Mutational exploration of a helical minibinder against a DUF177 protein

The starting design was a 67-residue minibinder of two helices, both lying against its target, a DUF177 domain-containing protein from Actinomycetota. All structures and binding effects described here were inferred by computation, and none was observed experimentally.

Target sequence: MARLLAFNAAELLRRPGTERLLDCTLTAAELGLADNRFTPDDAIEVHLRLESLNDGIVVVGSISVPWHGQCRRCLKPLAEVAVCDVDELYQTVVTNPEAFEIVDNQLDLSPMARELALLDAPDSPLCRPDCAGLCPVCGADSNQVLCGCAAPVVASQWAVLDQLKEQLGGNEI

Starting design: MTFREAKRLYFAFRALLRRIYEDALAEARRNGRGGDARRIDREYDRYMEALERLFERARREHRRRRQ

In silico complex, binder last:
């Protein structure tokens, strides 16, 4: 089970231009998705095409990852499926800094798939792009009512993030 | 900056925002200021929105280069 996304790639590597399809299902637990966005038994659908090149294998397709959470503004429960686009390169001798490594002719897609799932499953989702959220004073759902409360003054404990944004050239934020 | 570096920075900054948020909530709770929770949520949202926007731009540029 832990080896569903790992296989011997020697034949593919010997024959550039050939391809292999990988269509399978594994659980979030089997992929090692342990944080609170994932239910361990949720089914992850993998639909990939592996194409052999002279110096590696290109992996393209999609991985569908169920996730759950709450809207970061109004706290509405959310449960959706993230469709992660896969376009990755695997190499036996890593010359591309973006490439994953093939060790001992073993192509292991698990670390790549895990990274994509962790990236594409939202950590702080919104129920909709323009959610007004909850009033910070009274807790009213501002999507439904206008409560008339005055906006609170923001504490300075976030100043370190403003300073970091300046250091990263974040004028566009 | 490579897209790999952008991913690393995104994960690092996301973790930092989460830590600051959780620490702020815990401090508010310890000081009997549970009413600050919604203000803390608002600020977390502001920084998370900015982070997501920056990363989405990096992702779009990466996809353009791969085409």
């Amino acid at each position: 089970m832990a080896r569903l996304l790992a296989f011997n790639a020697a034949e593919l590597l010997r024959r550039p231009g050939t391809e292999r399809l990988l269509d399978c299902t594994l659980t979030a637990a089997e992929l090692g998705l342990a944080d609170n966005r994932f239910t361990p038994d949720d089914a992850i659908e993998v639909h990939l095409r592996l194409e052999s090149l002279n110096d590696g294998i290109v992996v393209v397709g999609s991985i569908s990852v169920p996730w759950h959470g709450q809207c970061r503004r109004c706290l509405k429960p959310l449960a959706e499926v993230a469709v992660c686009d896969v376009d990755e390169l695997y190499q036996t001798v890593v010359t591309n800094p973006e490439a994953f490594e093939i060790v001992d002719n073993q192509l292991d897609l698990s670390p790549m798939a895990r990274e994509l799932a962790l990236l594409d499953a939202p950590d702080s989702p919104l129920c909709r792009p323009d959610c007004a959220g909850l009033c910070p004073v009274c807790g009213a759902d501002s999507n439904q009512v206008l409560c008339g409360c005055a906006a609170p003054v923001v504490a300075s404990q976030w100043a370190v993030l403003d300073q970091l944004k300046e250091q990263l050239g974040g004028n566009e934020i | 900056m490579t897209f790999r570096e952008a991913k690393r920075l995104y994960f690092a900054f996301r973790a930092l925002l989460r830590r600051i948020y959780e620490d702020a909530l815990a401090e508010a709770r310890r000081n009997g200021r549970g009413g600050d929770a919604r203000r803390i949520d608002r600020e977390y949202d502001r920084y998370m929105e900015a982070l997501e926007r920056l990363f989405e731009r990096a992702r779009r540029e990466h996809r353009r280069r791969r085409q």

On the binder's first helix, K7, Y10 and F11 gathered around target L119, with K7 also pairing with target E115 and R18 with target D123. On the second helix, D45 and E49 met a basic target loop carrying R72 and R73, while R59 and R66 paired with target D120 and D87. Binder residues including L17, I20 and Y47 rested against the target's C-terminal stretch around W158 and L161. Each subsequent design was made from the running best and compared with it.

After Y21V, the binder was predicted to bind much more loosely. The tyrosine had only grazed target W158, yet with valine no reliable pose was found. So marginal a contact does not explain the loss, although a small, β-branched residue may have supported the binder's own helix less well.

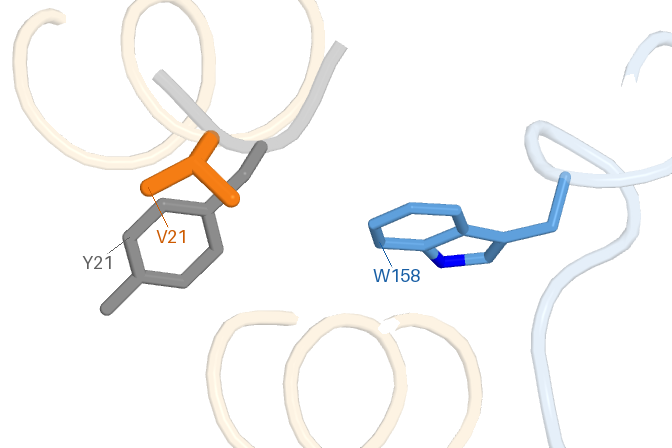
Y21V laid onto the earlier pose near target W158, with the old side chain in gray, the new one in orange and target residues in blue. Here and below, any dashes link polar atoms that lie close in one sampled model; the text follows the consensus of the predictions, so the two can differ.

According to the structural model, R14Y greatly decreased binding to the target. The arginine had donated a hydrogen bond to the backbone of target L118 and lain against target D123, though it also sat near the like-charged target R37. Tyrosine removed that possible repulsion, but the complex could no longer be placed with confidence. A rigid, neutral ring probably could not reproduce the backbone contact.

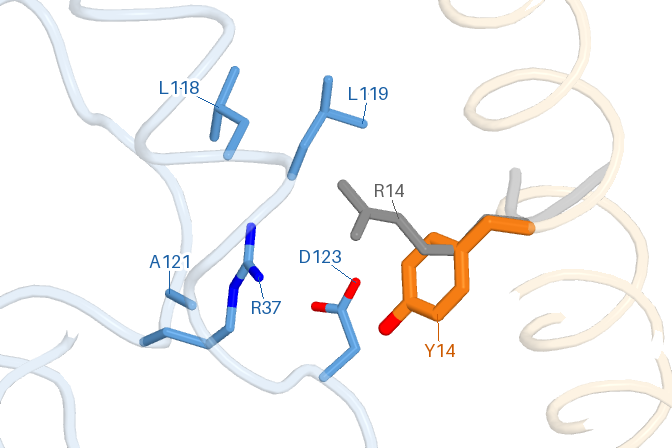
R14Y beside target R37, L118, L119 and D123.

Carrying R14K, the modelled complex appeared less stable than the running best. Lysine preserved the charge, but this design also lacked a dependable pose. Taken together, the two substitutions suggested that the site needed arginine's reach and its broad, hydrogen-bonding guanidinium group.

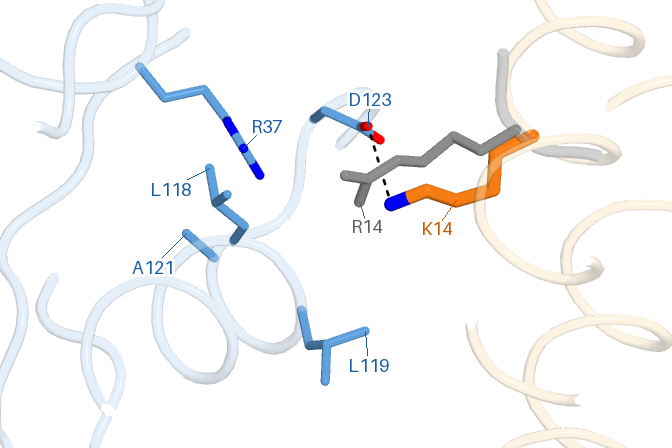
R14K beside target R37, L118, L119 and D123.

With T2I, predicted binding came out about equal to the running best. Threonine had scarcely reached target E98, whereas isoleucine lay against both P97 and E98, and binder Y21 and D41 gained contact with the target's basic loop. Nonpolar contact at this exposed end apparently added little, and the mutation was not kept.

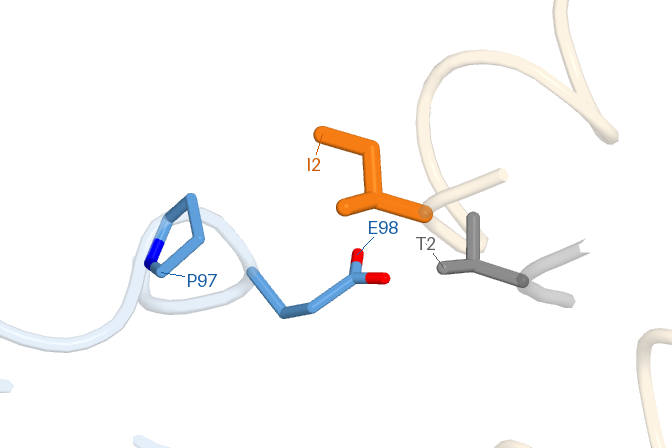
T2I next to target P97 and E98.

No effect on affinity was expected from E49Y. The glutamate's salt bridge to target R73 disappeared, and the tyrosine found no steady partner. Binder D41, however, formed salt bridges with target R72 and R73, which suggested that one acid could stand in for another along this helix. The starting design remained the running best.

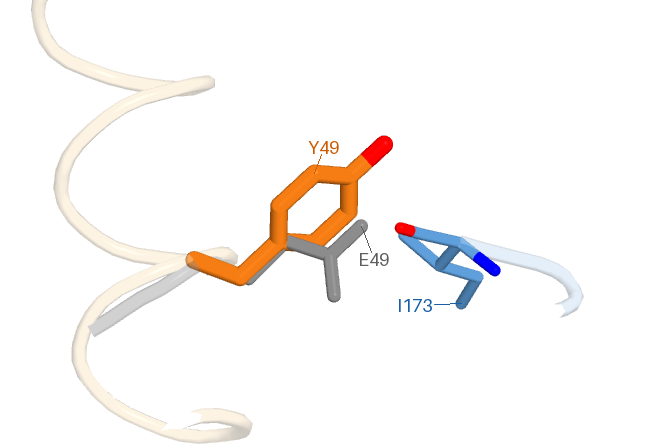
E49Y near target I173, with the old binder laid onto the new pose.

After F3M, the binder was expected to bind far more weakly, and its position on the target became uncertain. F3 had hydrogen-bonded to target E98 through its backbone, which methionine could equally have done. The contacts therefore left the result unexplained, though the ring may have helped to organize this end of the binder.

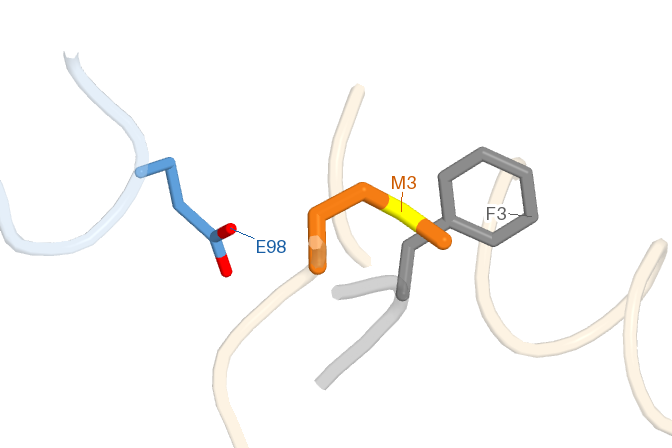
F3M next to target E98.

In the structural model, Y21L+E43K decreased binding to the target. Binder Y21 had brushed target W158, and E43 had rested on target V154 and W158, but the double mutant had no well-defined pose. Either the loss of the ring or the charge reversal could have been responsible.

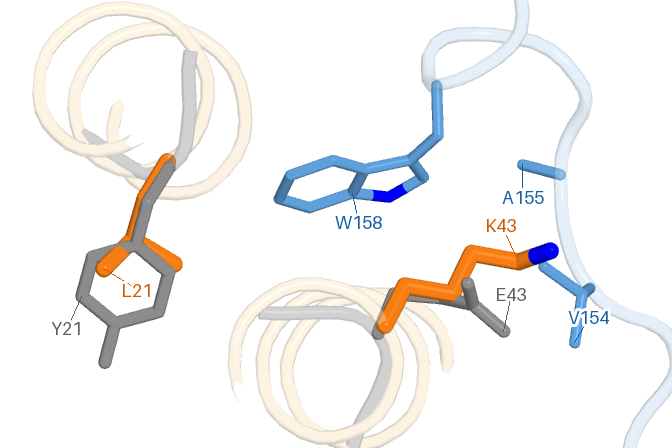
Y21L+E43K laid onto the earlier pose, with target V154, A155 and W158.

Carrying Y44T, the predicted complex appeared much less stable than the running best. The tyrosine had hydrogen-bonded to target S124 while lying against target W158. Threonine retained a hydroxyl but was probably too short to serve either role, and no convincing pose emerged.

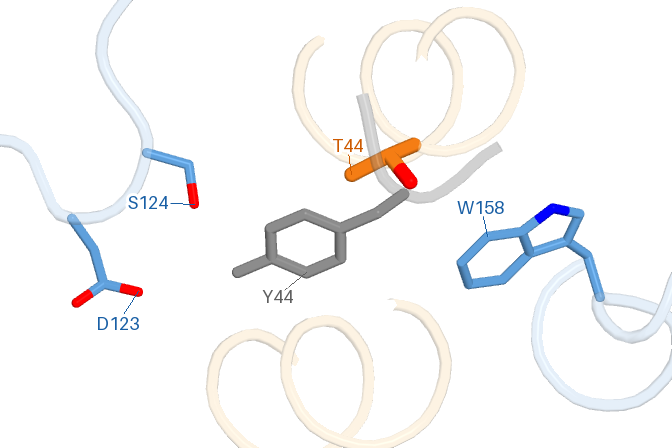
Y44T with target D123, S124 and W158.

With D45Q, computed binding came out level with the running best. Aspartate had formed salt bridges with target R72 and R73, whereas the neutral glutamine lay against R72 and hydrogen-bonded to target S124. Elsewhere, binder R14 gained a salt bridge to target D35, while R18 lost its bridge to target D123 and Y44 its bond to S124. These exchanges seem to have cancelled out, and D45 was retained.

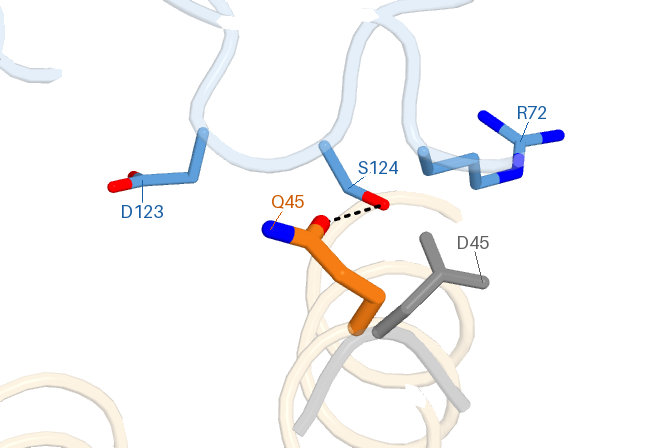
D45Q with target R72, D123 and S124, the old binder laid onto the new pose.

The expected effect of F55V on affinity was strongly beneficial. Valine touched target L119 as phenylalanine had, but the binder shifted on the target. Binder F3 now settled against target L116 and L119, and H62 hydrogen-bonded to the backbone of target D87, while R66 lost its bond to that backbone and R4 its bond to target E98. The bulky ring had plausibly kept the binder from seating well around L119. This design became the running best.

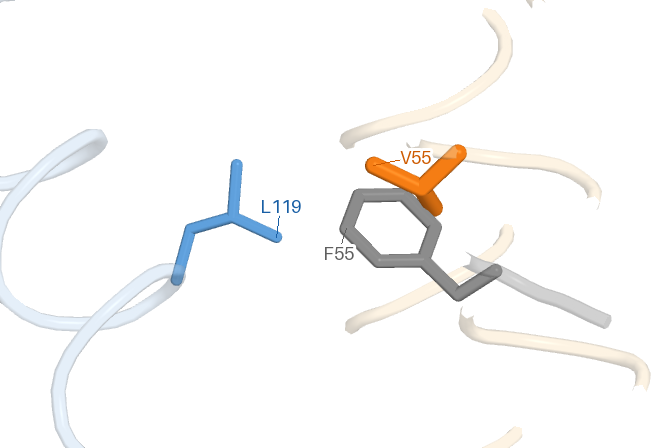
F55V against target L119.

After F13E, the binder was predicted to bind as before. In the shifted pose, F13 had no persistent contact with the target, and the glutamate merely rested against target L164. Tolerance of so drastic a chemical change suggested a peripheral position, and the mutation was set aside.

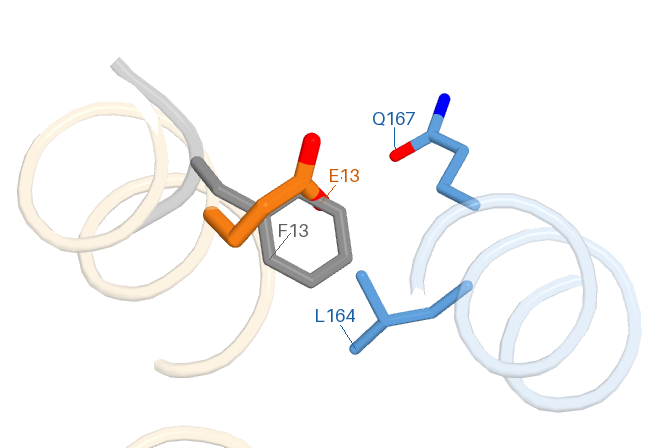
F13E near target L164 and Q167.

According to the structural model, D45E+M48L increased binding to the target. Glutamate preserved the salt bridges to target R72 and R73, and binder D41 gained one to R72. Leucine just reached target S124, where methionine had made no steady contact. The longer acid may have suited the arginines better, or leucine may have steadied the helix, but their contributions could not be separated. Both were carried forward alongside F55V.

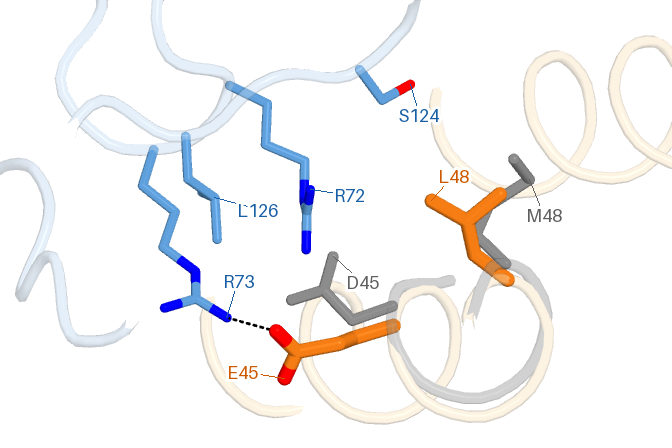
D45E+M48L with target R72, R73, S124 and L126.

Carrying Y21F+H62Y, the modelled complex appeared far less stable than the running best. Binder Y21 had by now come to rest on target R72, whereas phenylalanine met target L164 in a displaced pose. Tyrosine at binder position 62 kept the hydrogen bond to target E88 and the packing on E98, but lacked histidine's bonds to E98 and the D87 backbone. Binder R66 also left target V58, and new contacts from L54 and R63 evidently did not compensate. Either mutation could have caused the loss.

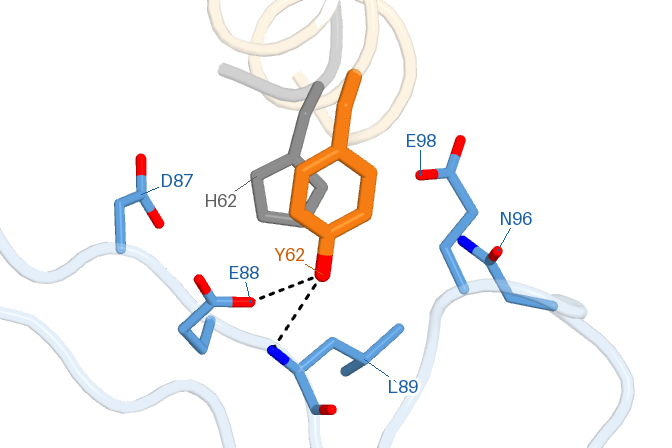
H62Y among target D87, E88, L89, N96 and E98.

With Y10A, predicted binding came out stronger than for the running best. The tyrosine had lain against target L119, which alanine only skimmed. Binder R14 now packed against L119 and hydrogen-bonded to its backbone, while giving up its contact with target D123. Salt bridges from binder R18 to target D123 and from R63 to target D85 were also lost. Removing the ring seemingly made room for the arginine, a gain that outweighed those losses, and Y10A joined the running best.

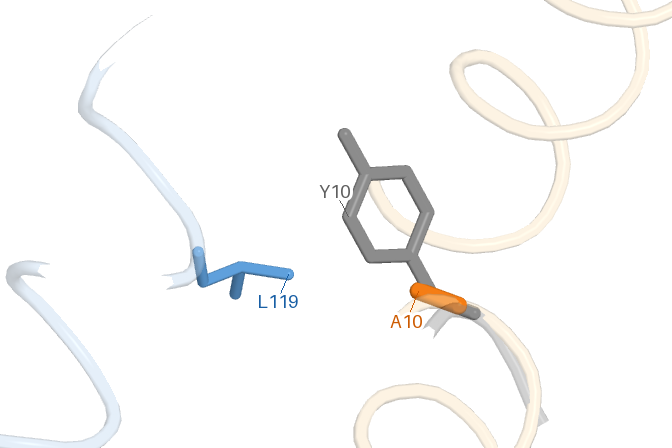
Y10A against target L119.

The expected effect of F3Y on affinity was detrimental. Tyrosine kept the backbone hydrogen bond to target E98 but lost phenylalanine's packing on target L116 and L119. Binder R14 and V55 also lost their packing on L119, although R4 regained its bond to E98. The added hydroxyl was probably unwelcome among the leucines. Given the earlier methionine result, this position seemed to favor a side chain both aromatic and nonpolar.

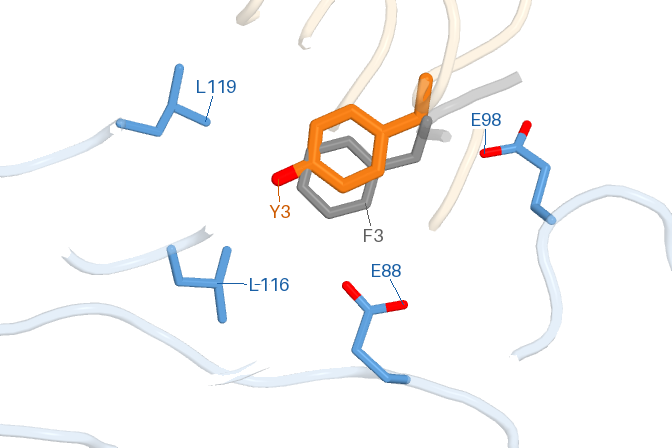
F3Y with target E88, E98, L116 and L119.

After Y44H, the binder was predicted to bind more loosely. Tyrosine had lain against target R72 and S124 and hydrogen-bonded to the serine, whereas histidine hardly reached either. Binder D41 lost its packing on R72, and the return of the R18 and R63 salt bridges did not make up the difference. As with threonine, the replacement appeared too short to do the work of the phenolic ring.

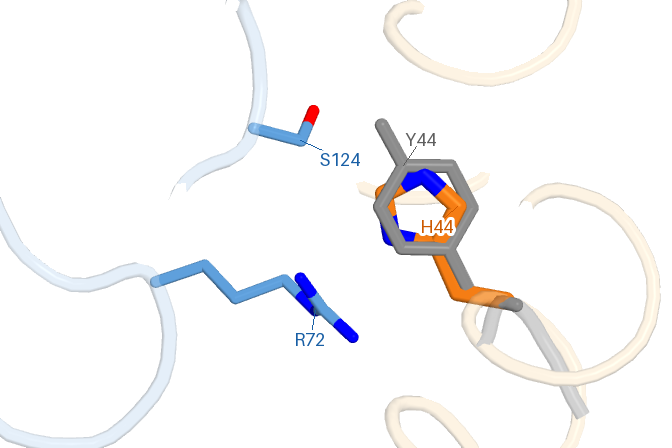
Y44H with target R72 and S124.

The best design overall carried Y10A+D45E+M48L+F55V. It was predicted to bind much more strongly than the starting design, through a confidently modelled interface that no longer included the target's C-terminal stretch.

Final design: MTFREAKRLAFAFRALLRRIYEDALAEARRNGRGGDARRIDREYERYLEALERLVERARREHRRRRQ

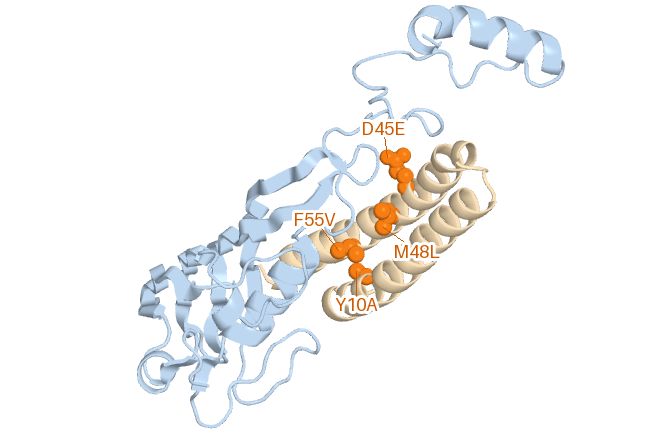
The final complex, with the target in pale blue, the binder in pale orange and the mutated side chains as orange spheres.

The predictions favored a binder that fitted closely around target L116, L118 and L119. Binder F3 and F11 supplied nonpolar rings there, K7 paired with target E115, and R14 reached the backbone of both L118 and L119. Small residues were preferred at binder positions 10 and 55, where aromatic bulk seemed to obstruct this arrangement. The target's R72, R73 and S124 formed a second site, suited to acids at binder positions 41 and 45 and tyrosine at 44, although individual acids could be replaced in the starting design. The target's acidic D87, E88, E98 and D120 were met by polar and basic side chains, chiefly binder R59, H62, R65 and R66.

The predictions argued against replacing binder F3 or R14, even conservatively, and against shortening Y44. Every design that altered Y21 also fared worse, though only valine was tested alone, while the mutations tried at positions 2, 13 and 49 made little difference. Overall, the models favored leaving room around the target's leucines over crowding them with large side chains.